A binder at this site on IbpA, an HSP20 family chaperone from Bacillaceae, faces a surface that mixes acidic and hydrophobic side chains. It has to cover the greasy groups without stranding carboxylates or backbone amides away from water. The designs here were nanobodies, numbered sequentially rather than by an antibody scheme. All structures and binding effects came from computation, with none measured.

Target sequence: MGSKKEPNEFEKWLEILLADPFTDYLDETIFRVDVFETEEHYIIEANLPLCTVNQIKVKCHNNTAIIQAYEQNNDYKERSVQLPFTLTDRDVRAYFENDILEVRISKDTIDKCKENVRNIRVSHEGY

Starting nanobody: QVQLVESGGGLVQPGRSLRLSCAASGYIFSSDSMAWYRQAPGKQRELVASISRRGRTYYADSVKGRFTISRDNGKNTVYLQMNSLKPEDTAVYYCNVVFSNYWGQGTQVTVSS

The predicted pose of the binder on its target:
């Protein structure tokens, strides 16, 4: 297991340590993002209190989910979330409710060629 | 090398409780999402519970209401409180940093009379 594909222990520790201060800074200056998983999905949550559903764009490019907010005050804000896998062969859906954008990324892969960049429609969940 | 160390497993009777802990050696996970998985003999590893860095939680249907995931970032530790244990909960339990190849060695939980 001496593969070049896995970073060593110190490199992983350094990546996580350095990402922590940037995550808090970006949460404070751009908008808050949280990530977790469920049995069927990886979930990206974004707190977007200055947006309506039509002011939010979600794009997937390779391993990156891109959240763009065109806020009501005419500000533009963007966060990118990199994942350790490509999104091109996964179902991705986005819902916006109560100021929270939820991007649901399926853990199941599909055997289907996708475009390099996908625009994910943001809709209301159940309303 | 980074190691996640699970502890708290054991042999217990049905209906009893266990509390699992996962502590990191050489790794600080206060800004990461963490998960507990389990693997019973002959089965694939399955997600049991997860917790985000901001405290959002998820539970598999089979453990909902009985298990509670929590974290103590001051101690660099994540916990799984397992109540009302059933024989079906028998498995090796692993903790994992979500989106990483960091896995613990596992702790055995056996629920049997």
């Amino acid at each position: 297991m001496g593969s070049k594909k896995e970073p060593n222990e110190f490199e992983k520790w350094l990546e996580i340590l350095l990402a922590d201060p940037f995550t808090d800074y970006l949460d404070e200056t751009i908008f808050r993002v949280d990530v977790f998983e469920t049995e069927e999905h990886y979930i990206i949550e974004a707190n977007l209190p200055l947006c309506t559903v039509n002011q939010i764009k979600v794009k997937c490019h390779n391993n990156t989910a891109i959240i763009q907010a065109y806020e009501q005050n005419n500000d533009y804000k963007e966060r990118s979330v990199q994942l350790p896998f490509t999104l091109t062969d996964r179902d991705v859906r986005a819902y916006f409710e109560n100021d929270i954008l939820e991007v649901r990324i399926s853990k199941d892969t599909i055997d289907k060629c996708k475009e390099n960049v996908r625009n994910i429609r943001v809709s209301h969940e159940g309303y | 090398q980074v190691q996640l160390v699970e502890s708290g497993g054991g042999l217990v009777q049905p209906g009893r409780s266990l509390r699992l802990s996962c502590a990191a050696s050489g790794y600080i996970f206060s800004s990461d999402s963490m998960a507990w998985y389990r693997q019973a003999p002959g089965k694939q590893r399955e997600l049991v519970a997860s917790i985000s860095r901001r405290g959002r939680t998820y539970y598999a249907d089979s453990v909902k209401g009985r298990f509670t995931i929590s974290r103590d970032n001051g101690k660099n530790t994540v916990y799984l409180q397992m109540n009302s244990l059933k024989p079906e909960d028998t498995a090796v339990y692993y903790c994992n940093v979500v989106f990483s190849n960091y896995w613990g060695q596992g702790t055995q939980v056996t629920v049997s009379s």

Initially, the nanobody lay along the target strand around Asp34 to Glu37, with its CDR2 arginines beside acidic residues and its CDR3 against a hydrophobic cluster. Each variant was built on, and compared with, the best design so far, called the current lead.

## Variant 1: Y27M/R53H

Binder Tyr27 in CDR1 grazed target Trp13, while Arg53 in CDR2 formed salt bridges to target Asp24 and Asp27 and a hydrogen bond to the Val33 backbone. Predicted affinity decreased sharply, and the starting design stayed. No reliable binding arrangement emerged. Shorter, mostly neutral histidine probably could not keep those bridges, though the tyrosine's loss may also have mattered.

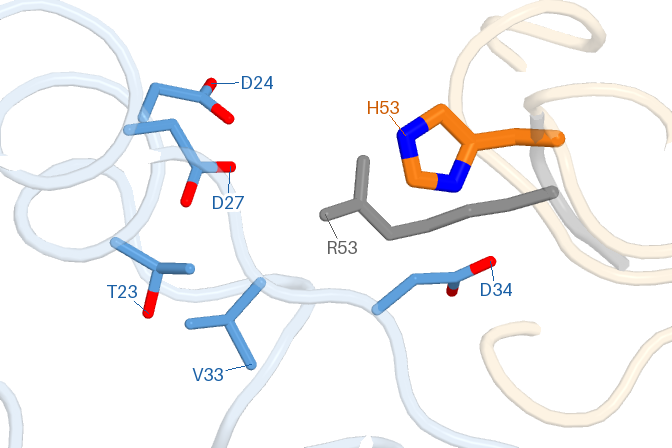
R53H near target Asp24, Asp27 and Val33, with the old side chain gray, the new one orange and target residues blue. Each close-up shows one of several predicted models, with close polar atoms joined by dashes; some don't hold up in repeat predictions, and the text doesn't count them.

## Variant 2: D32K/N101T

Asp32 in CDR1 had no stable partner, and Asn101 in CDR3 only brushed target Lys12. Predicted affinity increased, making this the current lead. In a shifted pose, Lys32 hydrogen-bonded to the target's Leu17 backbone and rested against Leu18, while Thr101 met target Phe10. Binder Tyr27 also reached Leu18, although Arg54 lost its bridge to target Asp27. Charge reversal plausibly suited the acidic surface, but neither substitution was tested alone.

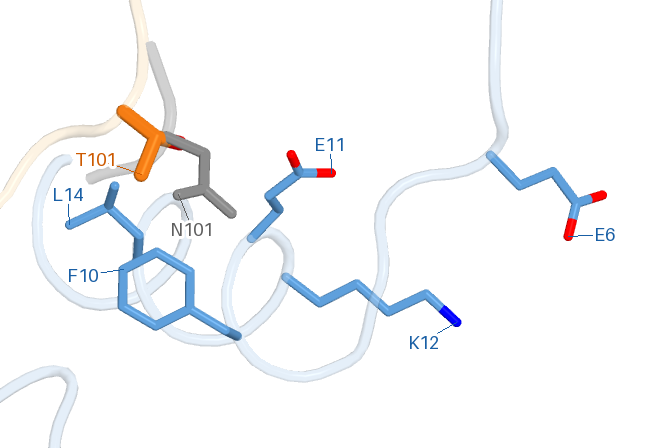
N101T with target Phe10, Glu11, Lys12 and Leu14.

## Variant 3: S30R/Y59L

Neither Ser30 in CDR1 nor Tyr59 in CDR2 touched the target consistently. Predicted affinity was essentially unchanged, and the current lead was kept. The replacements found no partners either, which may explain the tolerance despite some reshuffling of contacts elsewhere.

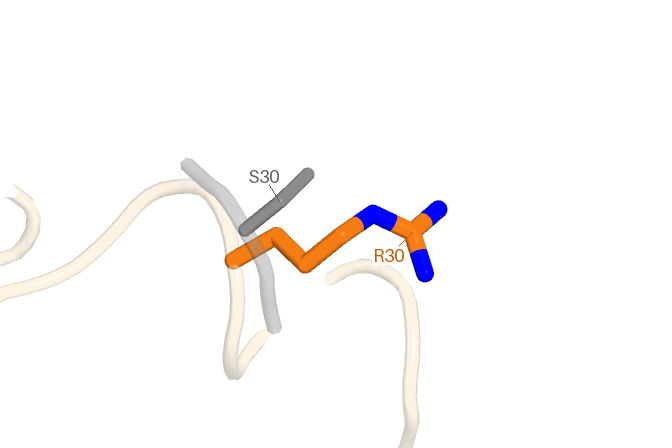
S30R, with no target residue close enough to draw.

## Variant 4: Y58M/F99S

Tyr58 in CDR2 lay against target Phe36, Thr38 and Glu39, hydrogen-bonding to the Glu39 backbone. Phe99 in CDR3 sat in the target's hydrophobic cluster of Val35, Tyr42, Leu83, Pro84 and Phe85. A large decrease in predicted affinity ruled the pair out. The complex could not be modelled convincingly. Serine would leave the cluster largely unfilled, and methionine lacks tyrosine's hydroxyl, so both could have contributed.

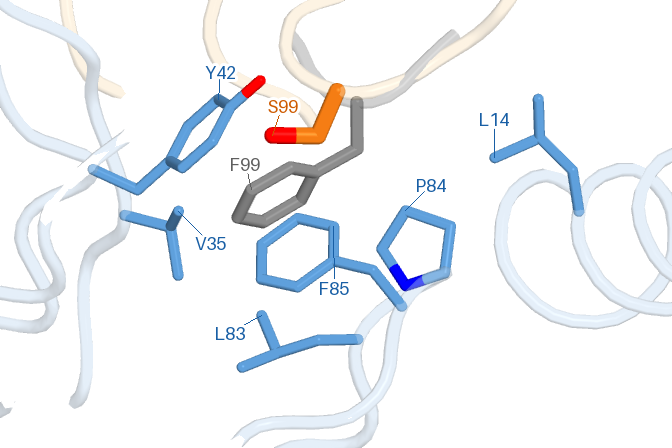
F99S overlaid on the earlier pose, among target Val35, Tyr42, Leu83, Pro84 and Phe85.

## Variant 5: S52T/Y58W

Ser52 in CDR2 hydrogen-bonded to target Asp34 and touched Phe36, and Tyr58 covered target Phe36, Thr38 and Glu39. Predicted affinity fell steeply, so neither substitution was retained. The binding mode became uncertain. Both replacements add bulk, which may have crowded the target strand.

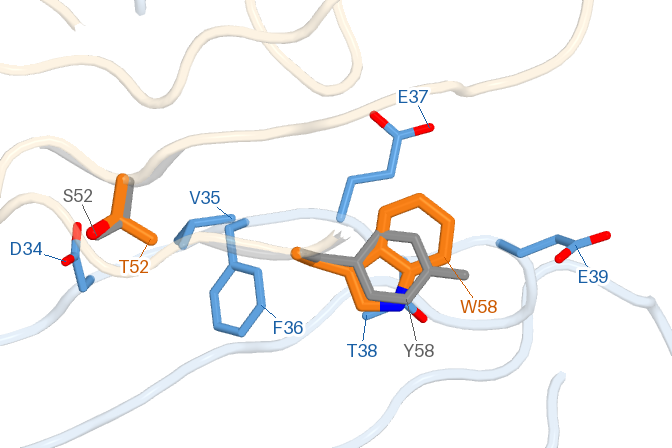
S52T/Y58W overlaid on the earlier pose, along target Asp34 to Glu39.

## Variant 6: R54A/V97D

Arg54 in CDR2 bridged to target Asp34 and Glu45 but also pressed against positively charged Arg32. Val97 in CDR3 touched target Leu18. Predicted affinity held roughly steady, and the current lead stayed. Ala54 kept only a backbone hydrogen bond to Asp34, and Asp97 had no lasting contact. Relief from like-charge repulsion may have offset the lost interactions.

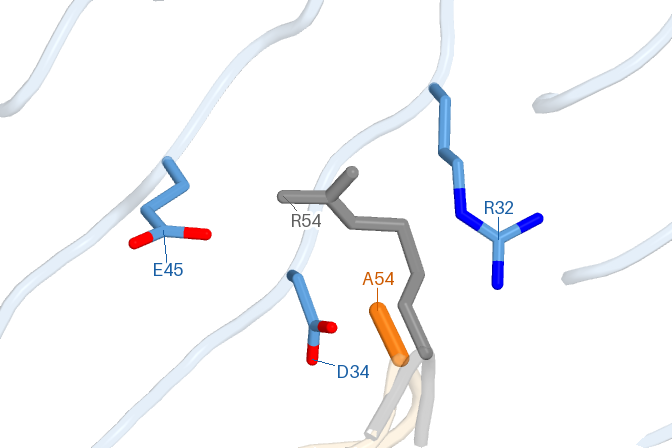
R54A beside target Arg32, Asp34 and Glu45.

## Variant 7: S31R/F99N

Ser31 in CDR1 skimmed target Asp20 and Thr23, while Phe99 occupied the hydrophobic cluster. The pair was dropped after predicted affinity decreased greatly. No dependable pose remained. Burying asparagine's polar amide among nonpolar groups is a likely cost, though Arg31 cannot be excluded as a cause.

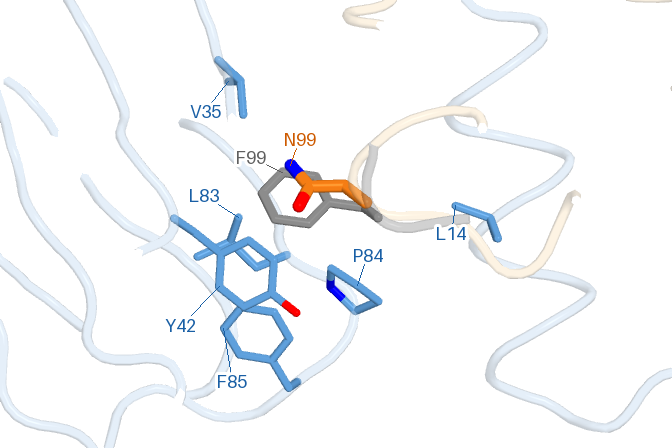
F99N overlaid on the earlier pose, near target Val35, Tyr42, Leu83 and Phe85.

## Variant 8: R53T/Y58D

Arg53 bridged to target Asp24, Asp27 and Asp34 and hydrogen-bonded to the Val33 backbone. Tyr58 still lay over target Phe36, Thr38 and Glu39. Predicted affinity increased, and this variant became the current lead.

Thr53 merely grazed Asp34, while Asp58 kept the Thr38 contact and the hydrogen bond to the Glu39 backbone. The pose shifted, and binder Ser33 exchanged its bond to the target's Val35 backbone for side-chain and backbone hydrogen bonds to Asp34, plus contact with Phe36. Smaller side chains may have let the binder settle better against the strand, outweighing the lost salt bridges. The gain could not be assigned to either substitution alone.

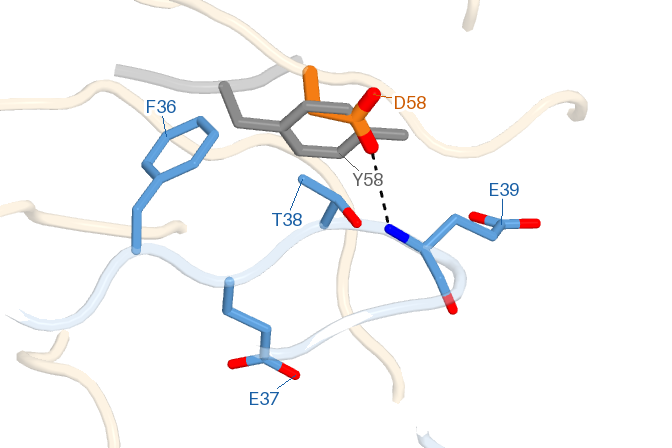
Y58D alongside target Phe36, Glu37, Thr38 and Glu39.

## Variant 9: F29L/S30R

Phe29 and Ser30, both in CDR1, had no persistent target contacts. There was little change in predicted affinity, so the current lead remained. Leu29 and Arg30 likewise stayed clear of the target, presumably leaving them little influence.

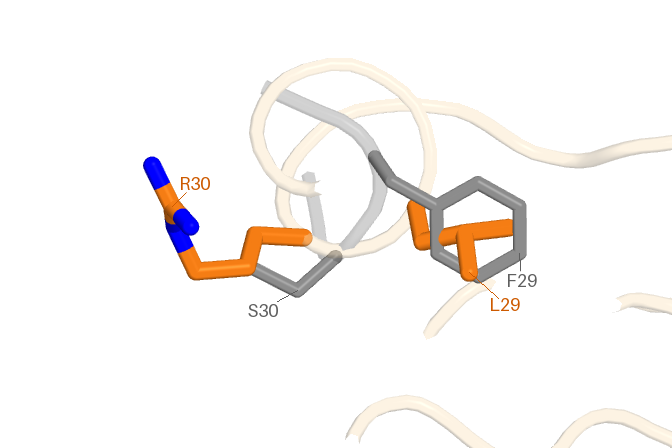
F29L/S30R with the old binder overlaid on the new pose and no target residue close enough to draw.

## Variant 10: S30R/Y59L

This pair returned on a different background, where Ser30 still had no partner but Tyr59 lightly touched target Glu39. Predicted affinity decreased heavily, and the variant was discarded. Neither new residue engaged the target. Elsewhere, CDR1 gained hydrogen bonds, but binder Arg54 lost its bridge to target Glu102, and Val98 lost target Glu37 and Tyr42. The local contacts do not explain so large a drop. Since Arg30 was tolerated in variant 9, Leu59 is the likelier cause, perhaps acting indirectly.

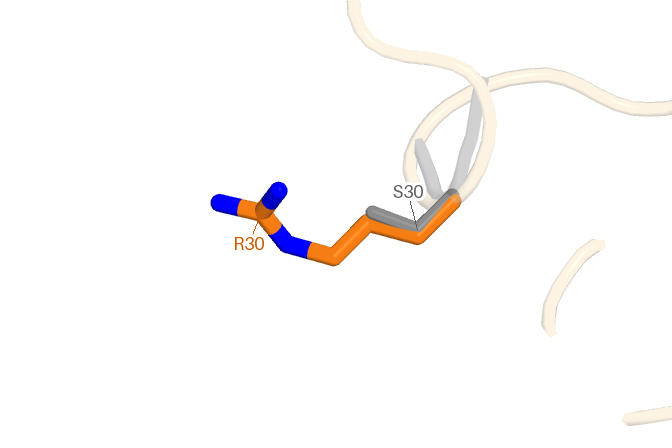
S30R with the old binder overlaid on the new pose and no target residue within drawing range.

## Variant 11: K32N/T53R

Lys32 now made only glancing contact with target Leu18, Thr23, Asp27 and Asp34, as Thr53 did with Asp34. Predicted affinity decreased, leaving the current lead in place. Asn32 had no steady partner. Arg53 regained bridges to target Asp27 and Asp34 but sat near target Arg32, while binder Ser33 lost its bonds to Asp34 and Arg54 lost Glu102. The restored arginine may have competed with Ser33, although removing lysine's charge could also have hurt.

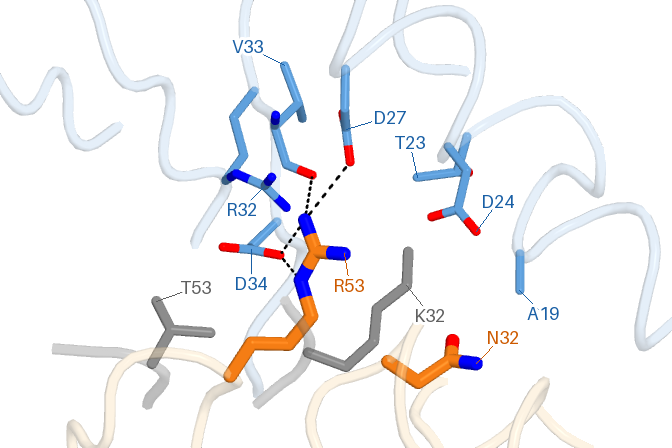
K32N/T53R near target Asp24, Asp27, Arg32, Val33 and Asp34.

## Variant 12: Y27R/S33T

In CDR1, Tyr27 rested on target Leu18, and Ser33 hydrogen-bonded to target Asp34 while touching Phe36. A steep decrease in predicted affinity eliminated the variant. Its placement on the target was unresolved. Threonine keeps the hydroxyl, but its extra methyl may not have fitted, and arginine is a less natural partner for leucine.

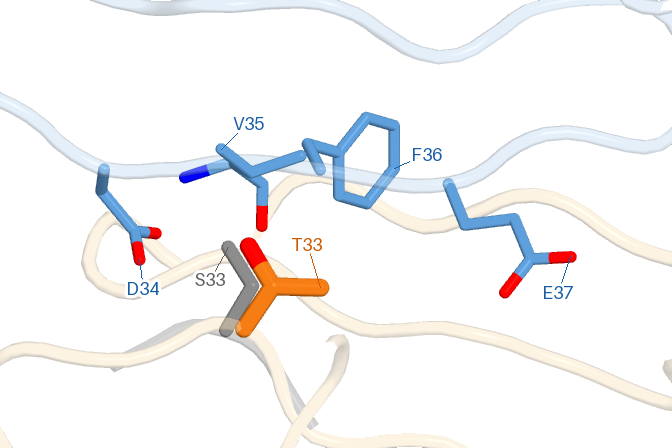
S33T overlaid on the earlier pose, beside target Asp34 to Glu37.

## Variant 13: R54I/V98D

Arg54 now bridged to target Glu45 and Glu102 and lay against Ile100. Val98 in CDR3 nestled against target Val35, Phe36, Glu37 and Tyr42. Predicted affinity dropped far below that of the current lead, which was kept. No credible complex was obtained. Isoleucine cannot form salt bridges, and aspartate would probably bury a charge beside Glu37.

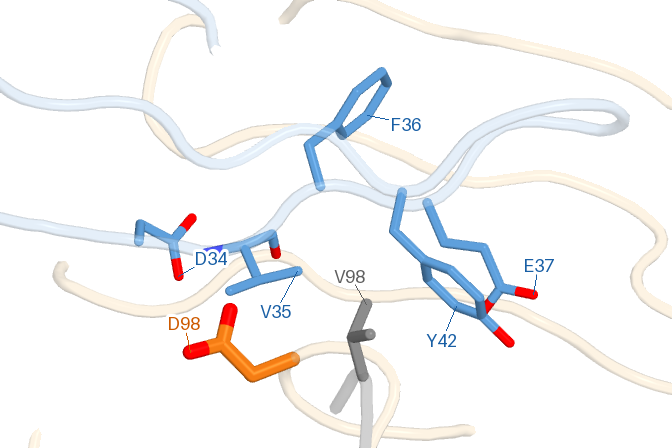
V98D overlaid on the earlier pose, near target Val35, Phe36, Glu37 and Tyr42.

## Variant 14: R56D/F99M

Arg56 in CDR2 lay on target Phe36 and bridged to Glu102, close to Arg104, while Phe99 filled the hydrophobic cluster. Predicted affinity decreased markedly, and the pair was set aside. The pose was no longer well defined. Aspartate could repel Glu102, and flexible methionine may fill the cluster less well than a flat ring.

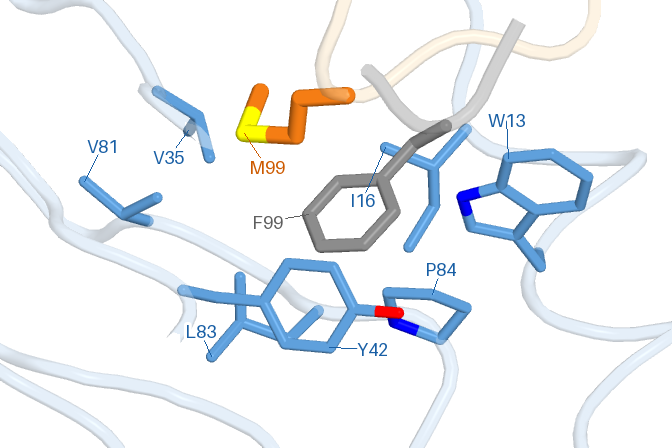
F99M overlaid on the earlier pose, near target Val35, Tyr42, Leu83 and Pro84.

## Variant 15: S33A/D58Y

Ser33 held target Asp34 through hydrogen bonds and touched Phe36. Asp58 met target Thr38 and bonded to the Glu39 backbone. The current lead stayed, as predicted affinity showed a large decrease. In a shifted pose, Ala33 kept only the Phe36 contact, and Tyr58 touched Thr38 and Glu39 without the hydrogen bond. Binder Arg54 also lost target Ile100 and Glu102. Losing polar anchors at both ends of the strand probably outweighed new CDR2 contacts with target Asp34 and Glu45.

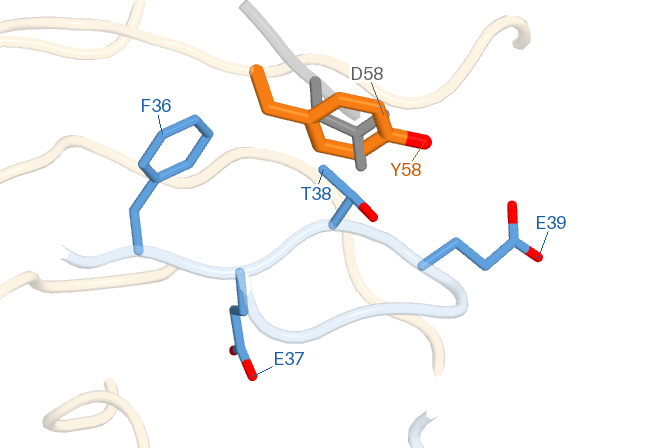
D58Y next to target Phe36, Glu37, Thr38 and Glu39.

## Variant 16: S52G/F99I

Ser52 leaned on target Phe36, and Phe99 sat in its usual cluster. Predicted affinity fell substantially, so the variant went no further. No trustworthy pose was found. Glycine may have loosened CDR2, while branched isoleucine, though hydrophobic, lacks phenylalanine's reach and shape.

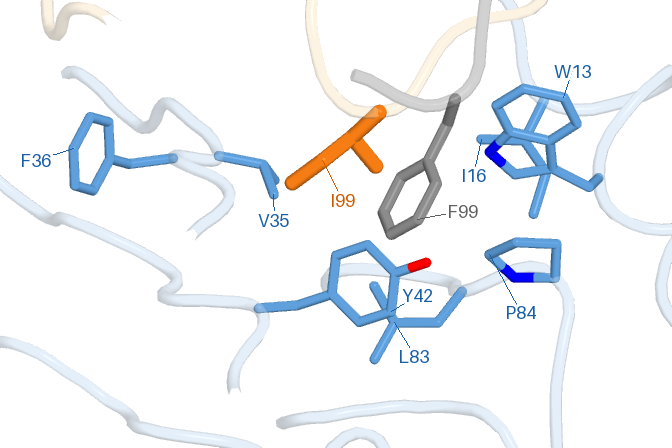
F99I overlaid on the earlier pose, near target Val35, Tyr42, Leu83 and Pro84.

## Variant 17: S50E/D58V

Ser50 in CDR2 touched target Phe36 and hydrogen-bonded to the Glu37 backbone, much as Asp58 did with Thr38 and the Glu39 backbone. This pair greatly decreased predicted affinity and was rejected. The binder could not be placed reliably. Glutamate would bring bulk and negative charge toward Glu37, and valine's side chain cannot hydrogen-bond, so either could have disrupted the fit.

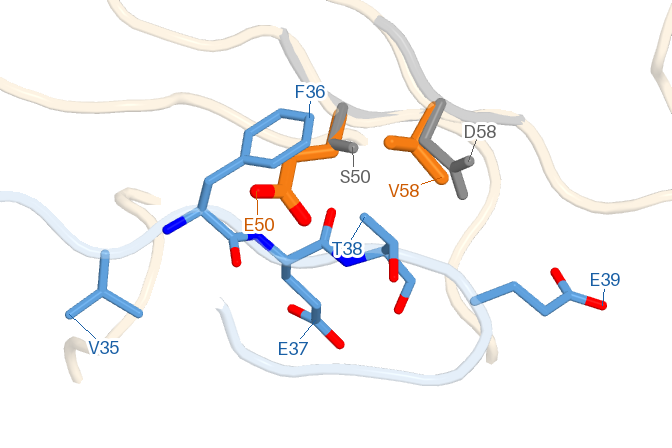
S50E/D58V overlaid on the earlier pose, along target Val35 to Glu39.

## Variant 18: S31I/S33K

Ser31 brushed target Asp34, while Ser33 hydrogen-bonded to it and touched Phe36. Predicted affinity decreased sharply, and the current lead was retained. The modelled arrangement was too uncertain to interpret. Lysine complements an acidic surface in charge, but was probably too long for this spot, and isoleucine added further bulk.

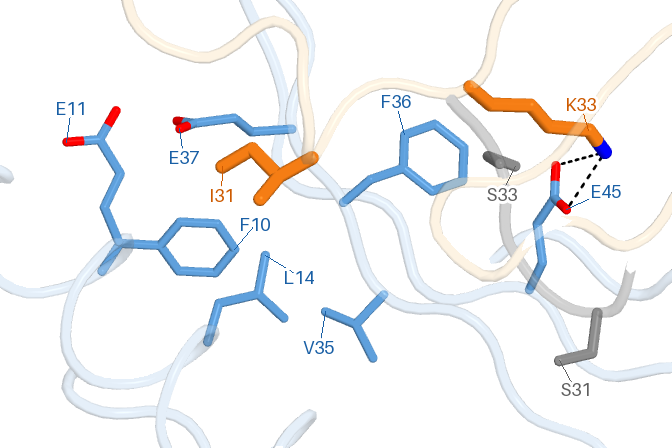
S31I/S33K with target Phe10, Leu14, Phe36, Glu37 and Glu45.

## Variant 19: S33P/F99Y

Ser33 used both its backbone and side chain to bond to target Asp34, and Phe99 lay among the target's hydrophobic residues. Predicted affinity suffered a large decrease, and neither substitution was carried forward. No convincing binding mode appeared. Proline lacks both the hydroxyl and the backbone NH, while tyrosine may have pushed a hydroxyl into nonpolar surroundings.

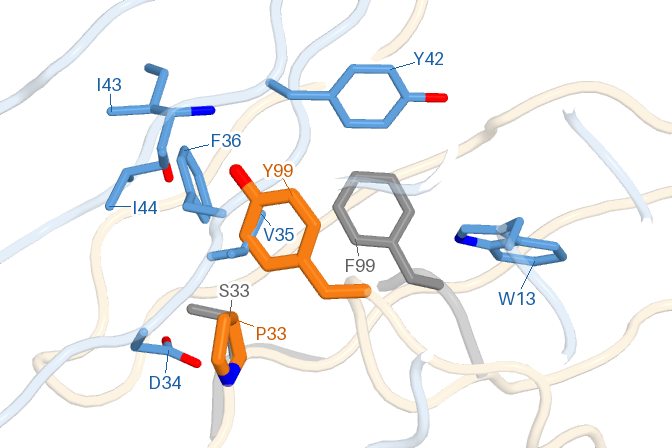
S33P/F99Y overlaid on the earlier pose, near target Asp34, Val35, Phe36 and Tyr42.

## What the predictions favor

The best design was variant 8, carrying D32K/R53T/Y58D/N101T. Its predicted affinity was far higher than that of the start, with moderate confidence in the modelled interface.

Final nanobody: QVQLVESGGGLVQPGRSLRLSCAASGYIFSSKSMAWYRQAPGKQRELVASISTRGRTDYADSVKGRFTISRDNGKNTVYLQMNSLKPEDTAVYYCNVVFSTYWGQGTQVTVSS

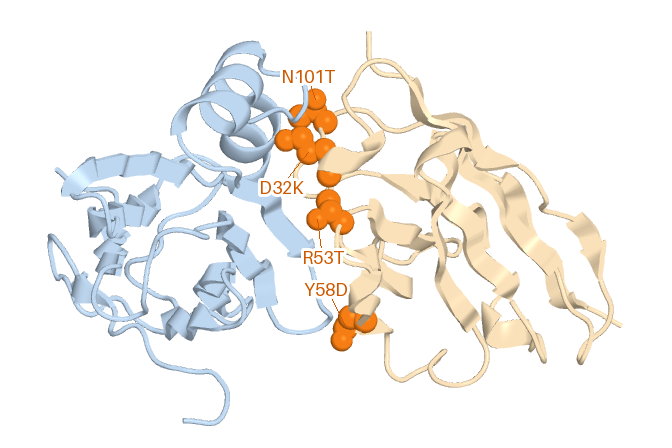
The final complex, with the target pale blue, the binder pale orange and side chains that differ from the start as orange spheres.

Because substitutions came in pairs, preferences at single positions are inferences. The predictions favor small polar side chains along the target strand from Asp34 to Glu39: binder Ser33 at Asp34, Ser50 at the Glu37 backbone, Ser52 against Phe36 and Asp58 at the Glu39 backbone. Framework Tyr37 and Leu47 added contacts around target Glu37.

Beside that strand, they favor hydrophobic CDR3 residues, with Val98 against target Val35, Phe36 and Tyr42, and Phe99 in the cluster extending to Leu83, Pro84 and Phe85. Every variant replacing Ser33 or Phe99 had much lower predicted affinity. Binder Val2, Tyr27 and Val97 covered target Leu18 at the periphery.

Positive charge appeared useful in particular places. In the final pose, binder Arg54 and Arg56 reached the target's Glu45 and Glu102 patch, whereas the design with Thr53 outperformed those with arginine there. Lys32 and Thr101 accompanied a gain but ended without firm contacts. The predictions argue against adding bulk along the strand, placing acids at binder positions 50, 56 or 98, putting polar groups in the hydrophobic cluster, and assuming that a substitution tolerated in one pose will be tolerated in another.